Scientist: The target is a bacterial DUF1858 domain-containing protein: MKKKKIEISLESNIMEIIENYPEAIEVFVEYNLPCVGCSAARYESIKDIVAEFGIDGDELIGKIKEGIN

The starting antibody Fv, with heavy (HC) and light (LC) chains each numbered sequentially, is: VH: EVQLLESGGGVVQPGGSLRLSCAASGFTLSDYSMNWVRQAPGRGLEWVSAIDRVLGSIYYADSVKGRFTISRDNSKNTLYLQMNSLRAEDTAVYYCAKLFYFLDELLGKDPRPYWGQGTLVTVSS VL: DIVMTQSPLSLPVTPGEPASISCRSSQSLVFFFGKNTLDWYLQKPGQSPQLLIYLASNRASGVPDRFSGSGSGTDFTLKISRVEAEDVGVYYCMQNGRKRSTFGQGTRLEIK

A model of the two together, with the target as the first chain:
Amino acid sequence: MKKKKIEISLESNIMEIIENYPEAIEVFVEYNLPCVGCSAARYESIKDIVAEFGIDGDELIGKIKEGIN
Amino acid sequence: EVQLLESGGGVVQPGGSLRLSCAASGFTLSDYSMNWVRQAPGRGLEWVSAIDRVLGSIYYADSVKGRFTISRDNSKNTLYLQMNSLRAEDTAVYYCAKLFYFLDELLGKDPRPYWGQGTLVTVSS
Amino acid sequence: DIVMTQSPLSLPVTPGEPASISCRSSQSLVFFFGKNTLDWYLQKPGQSPQLLIYLASNRASGVPDRFSGSGSGTDFTLKISRVEAEDVGVYYCMQNGRKRSTFGQGTRLEIK
Repeated sequence: MKKKKIEISLESNIMEIIENYPEAIEVFVEYNLPCVGCSAARYESIKDIVAEFGIDGDELIGKIKEGIN
Repeated sequence: EVQLLESGGGVVQPGGSLRLSCAASGFTLSDYSMNWVRQAPGRGLEWVSAIDRVLGSIYYADSVKGRFTISRDNSKNTLYLQMNSLRAEDTAVYYCAKLFYFLDELLGKDPRPYWGQGTLVTVSS
Repeated sequence: DIVMTQSPLSLPVTPGEPASISCRSSQSLVFFFGKNTLDWYLQKPGQSPQLLIYLASNRASGVPDRFSGSGSGTDFTLKISRVEAEDVGVYYCMQNGRKRSTFGQGTRLEIK
């Protein structure tokens, strides 16, 4: 059975995405984002990290959804 | 048994072109990120290019960007490197490689690296 | 790109003696789940590179326990407790946690 689909949005918690969809880590690597699983992580949601690094949030979400497939 | 077999190397003049092929067997090439790594005679290893499995994103070393094109043909389980505008400094053995990557293990895939035997490209006038 | 700097670049060793190779990265290699994405490869004469150590400290299958890796962040070390003749070759550290993989310059280990 394939994984149950989960809605991914700007409000989504990054660690929850990674825990359910480890594939998403490769997307964060493509955007050269810092280690979000390290103890010093400053952001909780996709909205937070895209704001911090000036990333197009809709683009990032689209890439994450594509990678999960 | 996993194998990577490079071909297409040879002698070419500066400004010329070559296309390298890497036939994979024992695994599905499109399930993994794949790399070209080169080694000039008597020199160290230099990463050249990669194609990422998850998004199909393509990366190049600055020294080859704009001149080399990585691609793959999933129906033939084969990786390619199109090399244009070749220079003397491109002379090297070119390896096709799947590098160790811990995310492969998390995804239930084989994280182990595999390297071909290499194909020699000589650019000389 | 992350620059990987090895030292020494040439390492003559008497058989039975220990050897140590340093690798320093220009940026932290700490990745998701606290993993240090630093791998060590050995290229023996006339061969393709082979994996020795992955994620800084884990020995690959079939690698003798005289090989060990340590370090975190930007500083990493490969140690050989007692060098044997079969250990001759060029040792590379490599990072593969970012988009573009990078190798150190290589350390040539030779028997003197």

Colleague: All structures and binding outcomes here are computed predictions, untested by experiment.

Scientist: What does HC p.Val54Tyr/p.Leu103Phe do?

Colleague: HC Val54 rests against target Glu26 and Gly67, and HC Leu103 against target Ile25 and Glu26. The mutant ranks lower than the starting design. It has no reliable pose, so crowding by the rings is only a guess.

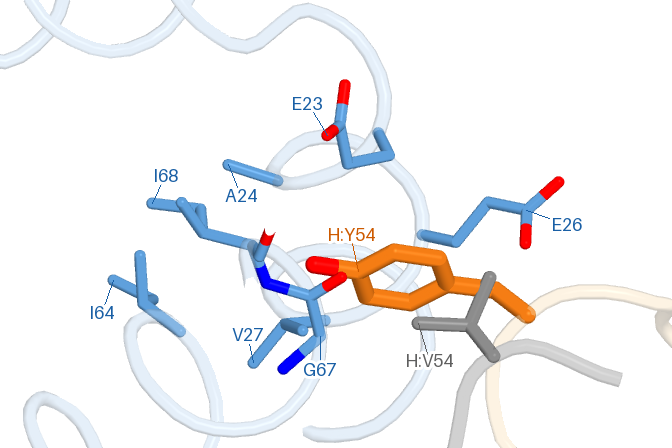
HC p.Val54Tyr near target Glu26 and Gly67, with the old side chain gray, the new orange and target residues blue. In every panel, a dashed line is a polar contact in that particular model; the description keeps to bonds found in a majority of the models.

Scientist: And HC p.Tyr59Phe/p.Leu103Arg?

Colleague: HC Tyr59 grazes target Glu30, while HC Leu103 meets target Ile25 and Glu26. Predicted affinity is essentially unchanged, and no dependable pose explains why. The starting design remains the incumbent.

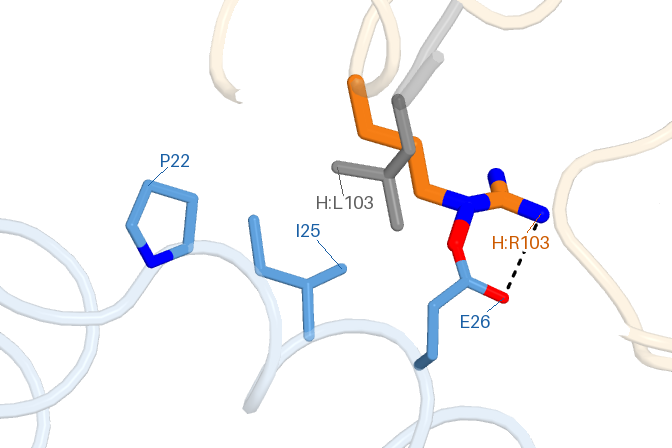
HC p.Leu103Arg beside target Pro22, Ile25 and Glu26.

Scientist: What about HC p.Leu55Lys with LC p.Phe31Arg/p.Phe32Val/p.Gly97Leu?

Colleague: HC Leu55 contacts target Val27, Glu30, Lys63 and Glu66. The phenylalanines cover target Ile18, Ile25, Phe28, Val29 and Val36, and LC Gly97 brushes that Val29. This mutant underperforms in silico. Its placement is uncertain, but it may cover the hydrophobic patch less well.

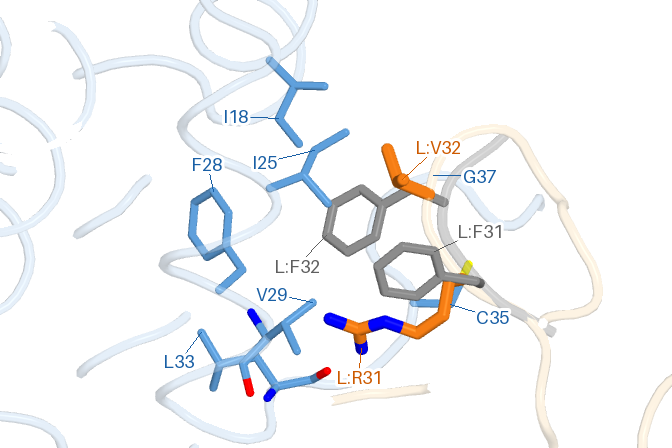
LC p.Phe31Arg/p.Phe32Val overlaid on the earlier pose, near target Ile18, Ile25 and Val29.

Scientist: How does LC p.Lys99Pro fare?

Colleague: The lysine lies against target Val29 and Glu30, hydrogen-bonding to the latter's backbone. The mutant ranks higher and becomes the incumbent. Proline keeps the Val29 contact, while LC Phe31 and Phe32 gain target Pro34. A stiffer loop may help seat those rings.

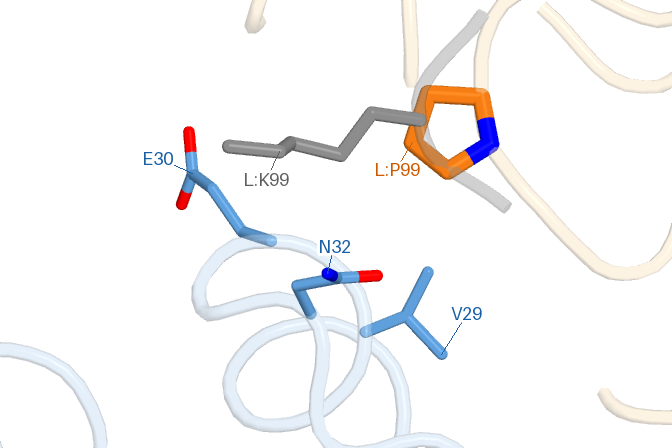
LC p.Lys99Pro beside target Val29, Glu30 and Asn32.

Scientist: And HC p.Arg53Ala/p.Leu103Tyr/p.Leu106Met with LC p.Phe32Asn?

Colleague: HC Leu103 covers target Pro22, Ile25 and Glu26, a stretch HC Arg53 and Leu106 only skim. LC Phe32 sits on the hydrophobic patch and shares a backbone hydrogen bond with target Pro34. Predicted affinity is far lower, with no trustworthy pose. Losing that ring could be costly, though no substitution is isolated.

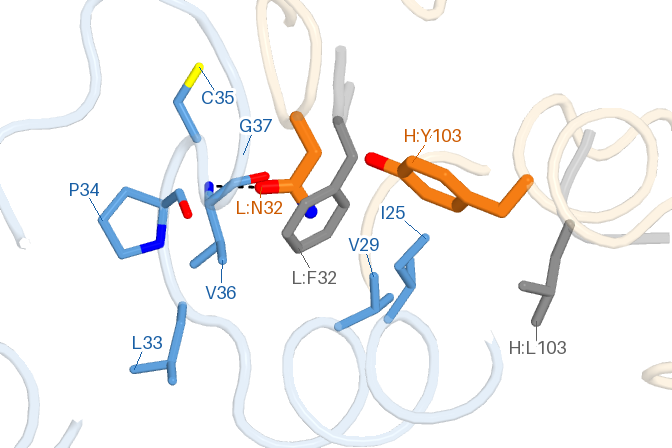
LC p.Phe32Asn and HC p.Leu103Tyr near target Ile25, Pro34 and Val36.

Scientist: What happens with HC p.Asp52Phe?

Colleague: This CDR-H2 aspartate sits against target Glu26, another negative charge. The mutant outperforms the incumbent in silico and replaces it. Phenylalanine only grazes target Glu26 and Glu30, and HC Leu55 picks up target Lys63. Relief of charge repulsion seems likelier than packing by the ring.

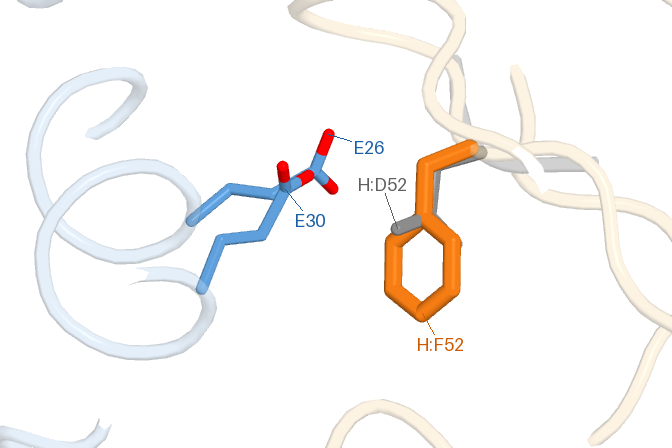
HC p.Asp52Phe beside target Glu26 and Glu30.

Scientist: And HC p.Arg53Asn/p.Leu107Val?

Colleague: HC Arg53 lightly touches target Glu26, and HC Leu107 rests on target Pro22 and Glu23. A weaker binder is expected. Asparagine makes only glancing contacts, and valine keeps just Pro22. Shorter reach or lost positive charge near an acidic surface could be responsible.

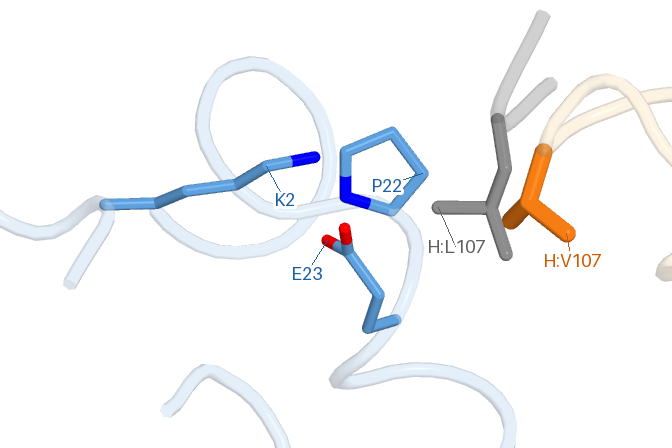
HC p.Leu107Val near target Pro22 and Glu23.

Scientist: What about HC p.Ser57Leu/p.Tyr101Leu/p.Leu103Ile/p.Leu106Ile?

Colleague: The serine hydrogen-bonds to target Glu30, the tyrosine skims target Glu26, and the leucines cover target Pro22, Ile25 and Glu26. The mutant ranks lower. Both isoleucines keep their contacts, but HC Leu57 loses the hydrogen bond, HC Leu101 has no lasting contact, and HC Asp104 approaches target Glu26. Poorer polar complementarity is a plausible cause.

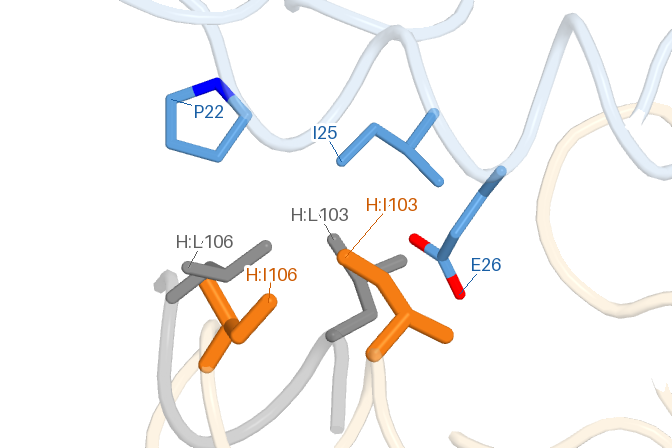
HC p.Leu103Ile/p.Leu106Ile beside target Pro22, Ile25 and Glu26.

Scientist: How about HC p.Leu55Tyr?

Colleague: In the incumbent, this leucine leans on target Lys63. Predicted affinity is lower. Yet tyrosine touches target Val27, Glu30 and Lys63, with hydrogen bonds to the last two, so the contacts don't explain the result.

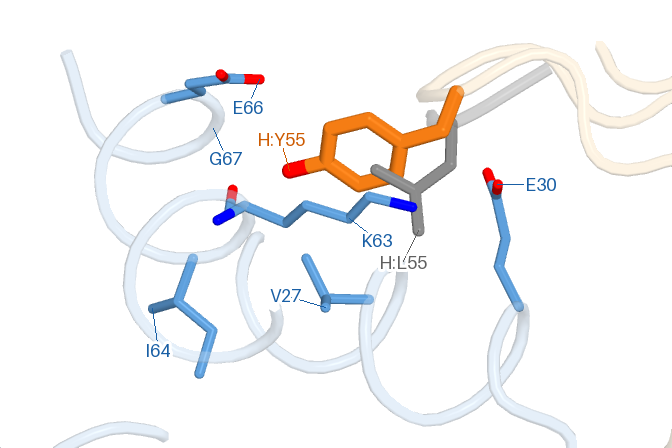
HC p.Leu55Tyr near target Val27, Glu30 and Lys63, with the old binder overlaid on the new pose.

Scientist: And LC p.Val30Leu/p.Phe32Tyr?

Colleague: LC Val30 has no persistent contact, while LC Phe32 meets target Ile18, Ile25, Phe28, Val36 and Gly37. The mutant is expected to be a stronger binder and is carried forward. Leucine stays off the target. Tyrosine keeps both target isoleucines, adds Cys35 and hydrogen-bonds to the Val36 backbone. That bond may help, but the two substitutions aren't separated.

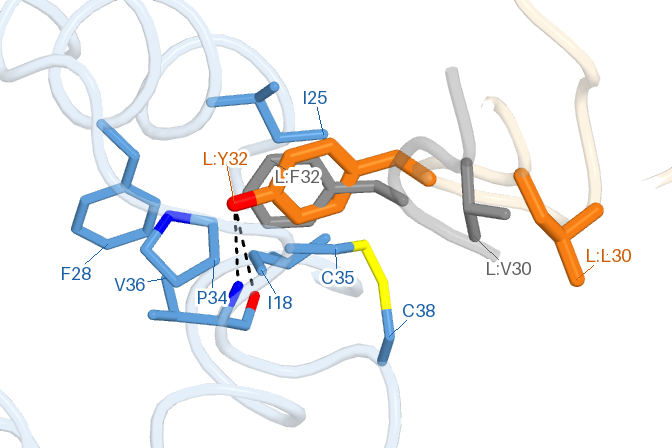
LC p.Val30Leu/p.Phe32Tyr with target Ile18, Ile25, Cys35 and Val36.

Scientist: What does HC p.Pro111Gly do?

Colleague: This CDR-H3 proline makes no sustained target contact. The mutant ranks about level, so the incumbent stays. Glycine makes none either, suggesting the position contributes little to the interface.

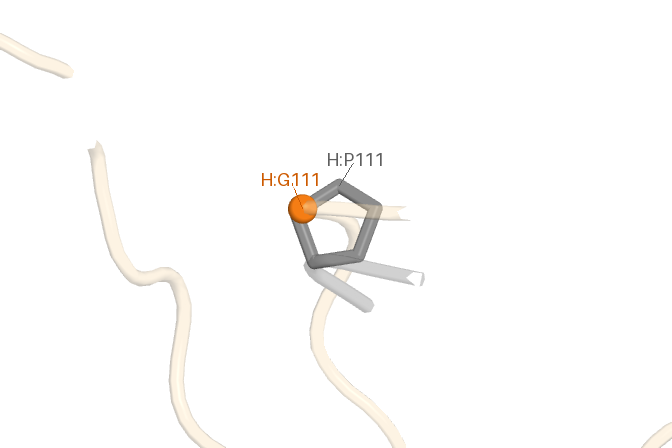
HC p.Pro111Gly, with no target residue close enough to draw.

Scientist: And LC p.Tyr32His/p.Gly97Ala?

Colleague: The tyrosine engages target Ile18, Ile25, Cys35 and Val36, and the glycine brushes target Val29. The pair underperforms in silico. Alanine likewise brushes Val29, while histidine keeps the Val36 hydrogen bond but loses Ile18. A larger, more hydrophobic ring may matter beyond that bond.

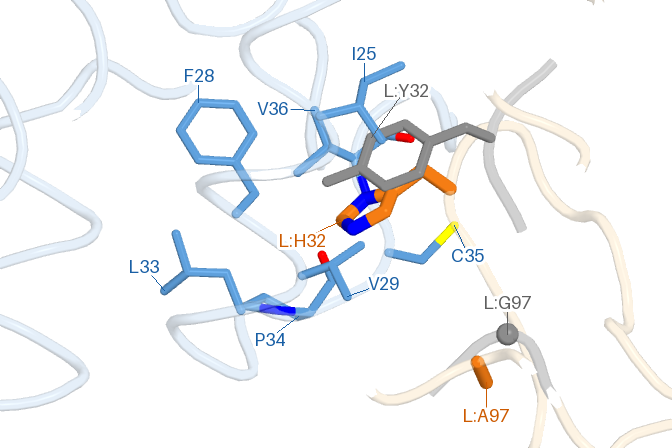
LC p.Tyr32His/p.Gly97Ala near target Ile25, Val29 and Val36.

Scientist: What about LC p.Arg98Ser?

Colleague: The arginine skims target Asn32, Leu33 and Pro34. Predicted affinity hardly moves, and the incumbent is kept. Serine loses these faint contacts, which probably contribute little.

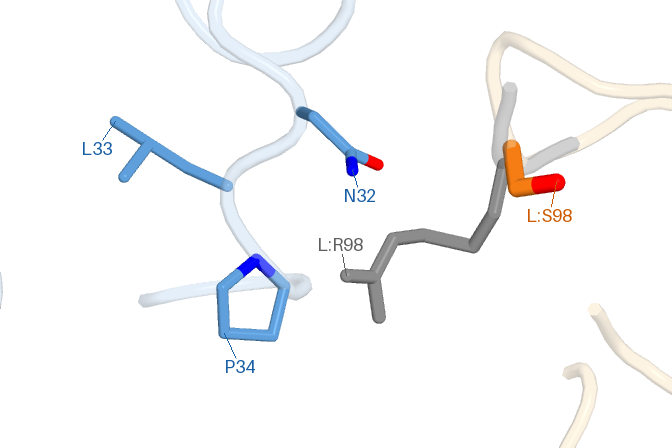
LC p.Arg98Ser near target Asn32, Leu33 and Pro34.

Scientist: And LC p.Phe33Ser?

Colleague: This ring covers target Ile18 and Ile25. The mutant ranks lower. Serine merely grazes target Gly37, and the salt bridge from HC Arg53 to target Glu26 disappears. Uncovering the isoleucines is the likely cost.

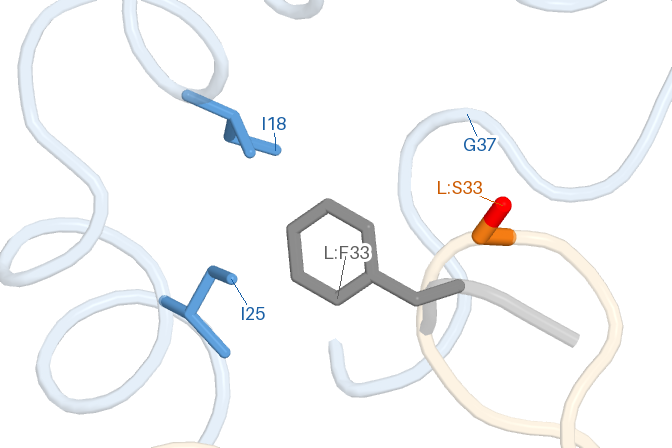
LC p.Phe33Ser with target Ile18, Ile25 and Gly37.

Scientist: How does HC p.Ser57Ala/p.Leu103Gly with LC p.Tyr32Asp/p.Arg98Phe fare?

Colleague: HC Ser57 hydrogen-bonds to target Glu30, and HC Leu103 contacts target Ile25, Glu26 and Val29. LC Tyr32 occupies the hydrophobic patch, and LC Arg98 skims the adjoining loop. A much weaker binder is expected. No credible pose emerges, but removing a hydroxyl and nonpolar packing while putting charge on that patch could all hurt.

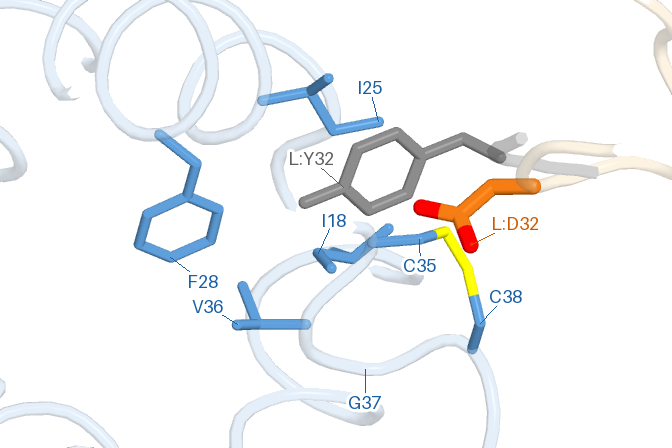
LC p.Tyr32Asp overlaid on the earlier pose, near target Ile18, Ile25 and Val36.

Scientist: And LC p.Tyr32Leu alone?

Colleague: The tyrosine touches target Ile18, Ile25 and Cys35 and bonds to the Val36 backbone. Predicted affinity drops. Leucine contacts target Ile25 and Val36 but lacks the hydrogen bond and misses Ile18, so hydrophobicity alone seems insufficient.

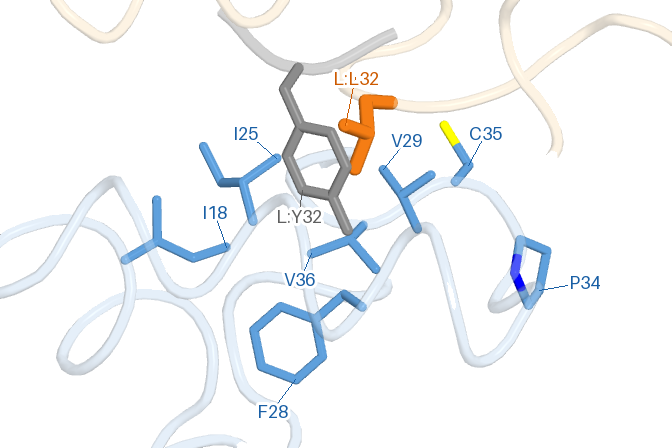
LC p.Tyr32Leu beside target Ile18, Ile25 and Val36.

Scientist: What about HC p.Leu106Ala?

Colleague: The leucine only lightly touches target Pro22 and Ile25. The mutant underperforms in silico. Alanine still meets Pro22, but HC Arg53 loses its salt bridge and HC Leu107 its contact with target Glu26. The leucine may help position its neighbours.

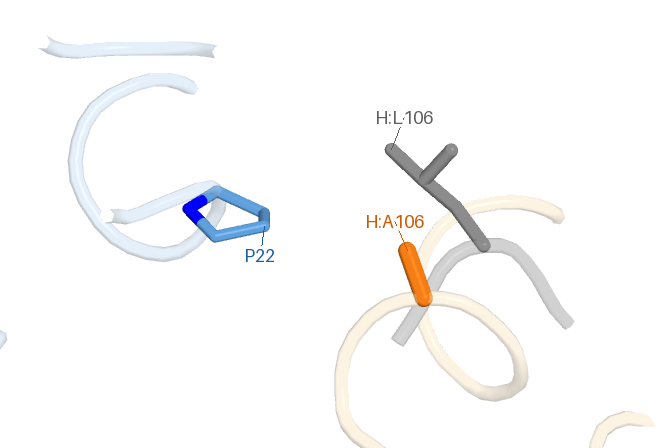
HC p.Leu106Ala near target Pro22, with the old binder overlaid on the new pose.

Scientist: And HC p.Leu29Phe/p.Tyr59Trp with LC p.Tyr32Phe/p.Pro99Lys?

Colleague: HC Leu29 has no stable contact, while HC Tyr59 touches target Asn32 and bonds to the Glu30 backbone. LC Tyr32 holds the hydrophobic patch, and LC Pro99 meets target Val29 and Asn32. The mutant ranks higher and becomes the incumbent.

HC Phe29 stays off the target, and HC Trp59 lies against target Glu30. The restored LC Phe32 covers target Ile18, Ile25, Phe28 and Pro34, sharing a backbone hydrogen bond with that proline. The restored LC Lys99 touches target Glu30 and hydrogen-bonds to Asn32. No single substitution can be credited, but the reversions suggest that a residue's value depends on its surroundings.

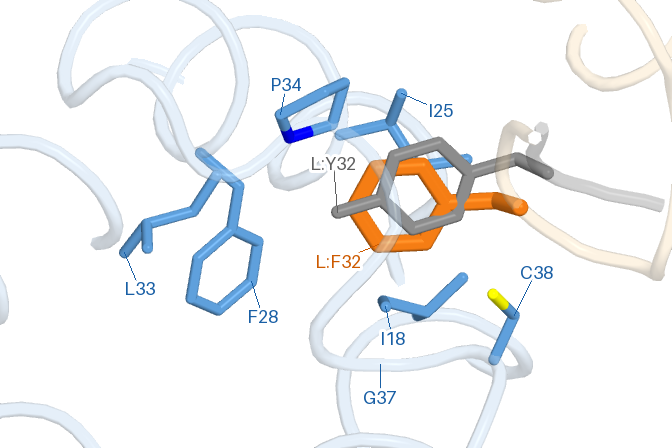
LC p.Tyr32Phe beside target Ile18, Ile25, Phe28 and Pro34.

Scientist: Which design is best overall?

Colleague: That last mutant: VH: EVQLLESGGGVVQPGGSLRLSCAASGFTFSDYSMNWVRQAPGRGLEWVSAIFRVLGSIWYADSVKGRFTISRDNSKNTLYLQMNSLRAEDTAVYYCAKLFYFLDELLGKDPRPYWGQGTLVTVSS VL: DIVMTQSPLSLPVTPGEPASISCRSSQSLLFFFGKNTLDWYLQKPGQSPQLLIYLASNRASGVPDRFSGSGSGTDFTLKISRVEAEDVGVYYCMQNGRKRSTFGQGTRLEIK

It differs from the start by HC p.Leu29Phe/p.Asp52Phe/p.Tyr59Trp and LC p.Val30Leu. It ranks far higher than the start, with moderate confidence in its predicted interface.

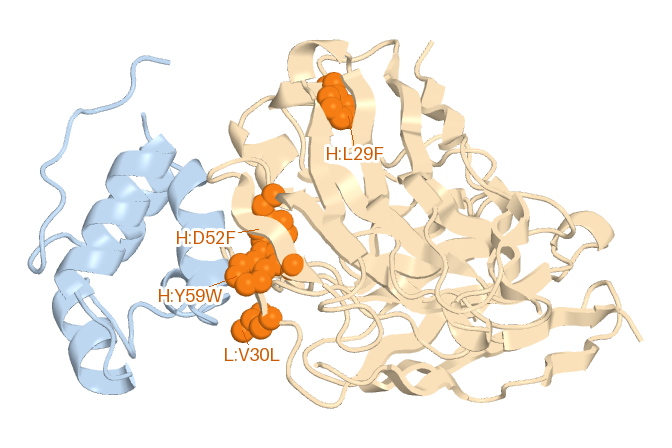
The final complex, with the target pale blue, the binder pale orange and side chains differing from the start as orange spheres.

Scientist: So what does this target want from a binder?

Colleague: The predictions favor aromatic rings at LC positions 31 to 33, over the target's hydrophobic patch around Ile18, Ile25, Phe28 and Pro34. LC position 32 does best with phenylalanine or tyrosine, depending on context. They also favor leucines at HC positions 103, 106 and 107 around target Pro22, although one mutant with arginine at 103 holds level.

Facing target Glu26 and Glu30, they favor uncharged phenylalanine over aspartate at HC position 52. The best design also has a hydrogen-bonding serine at HC 57, an aromatic at HC 59 and aliphatic side chains at HC 54 and 55. The predictions argue against negative charge near those glutamates, small or polar replacements for the CDR-L1 rings, and tyrosine at HC 55, where extra contacts come with lower predicted affinity.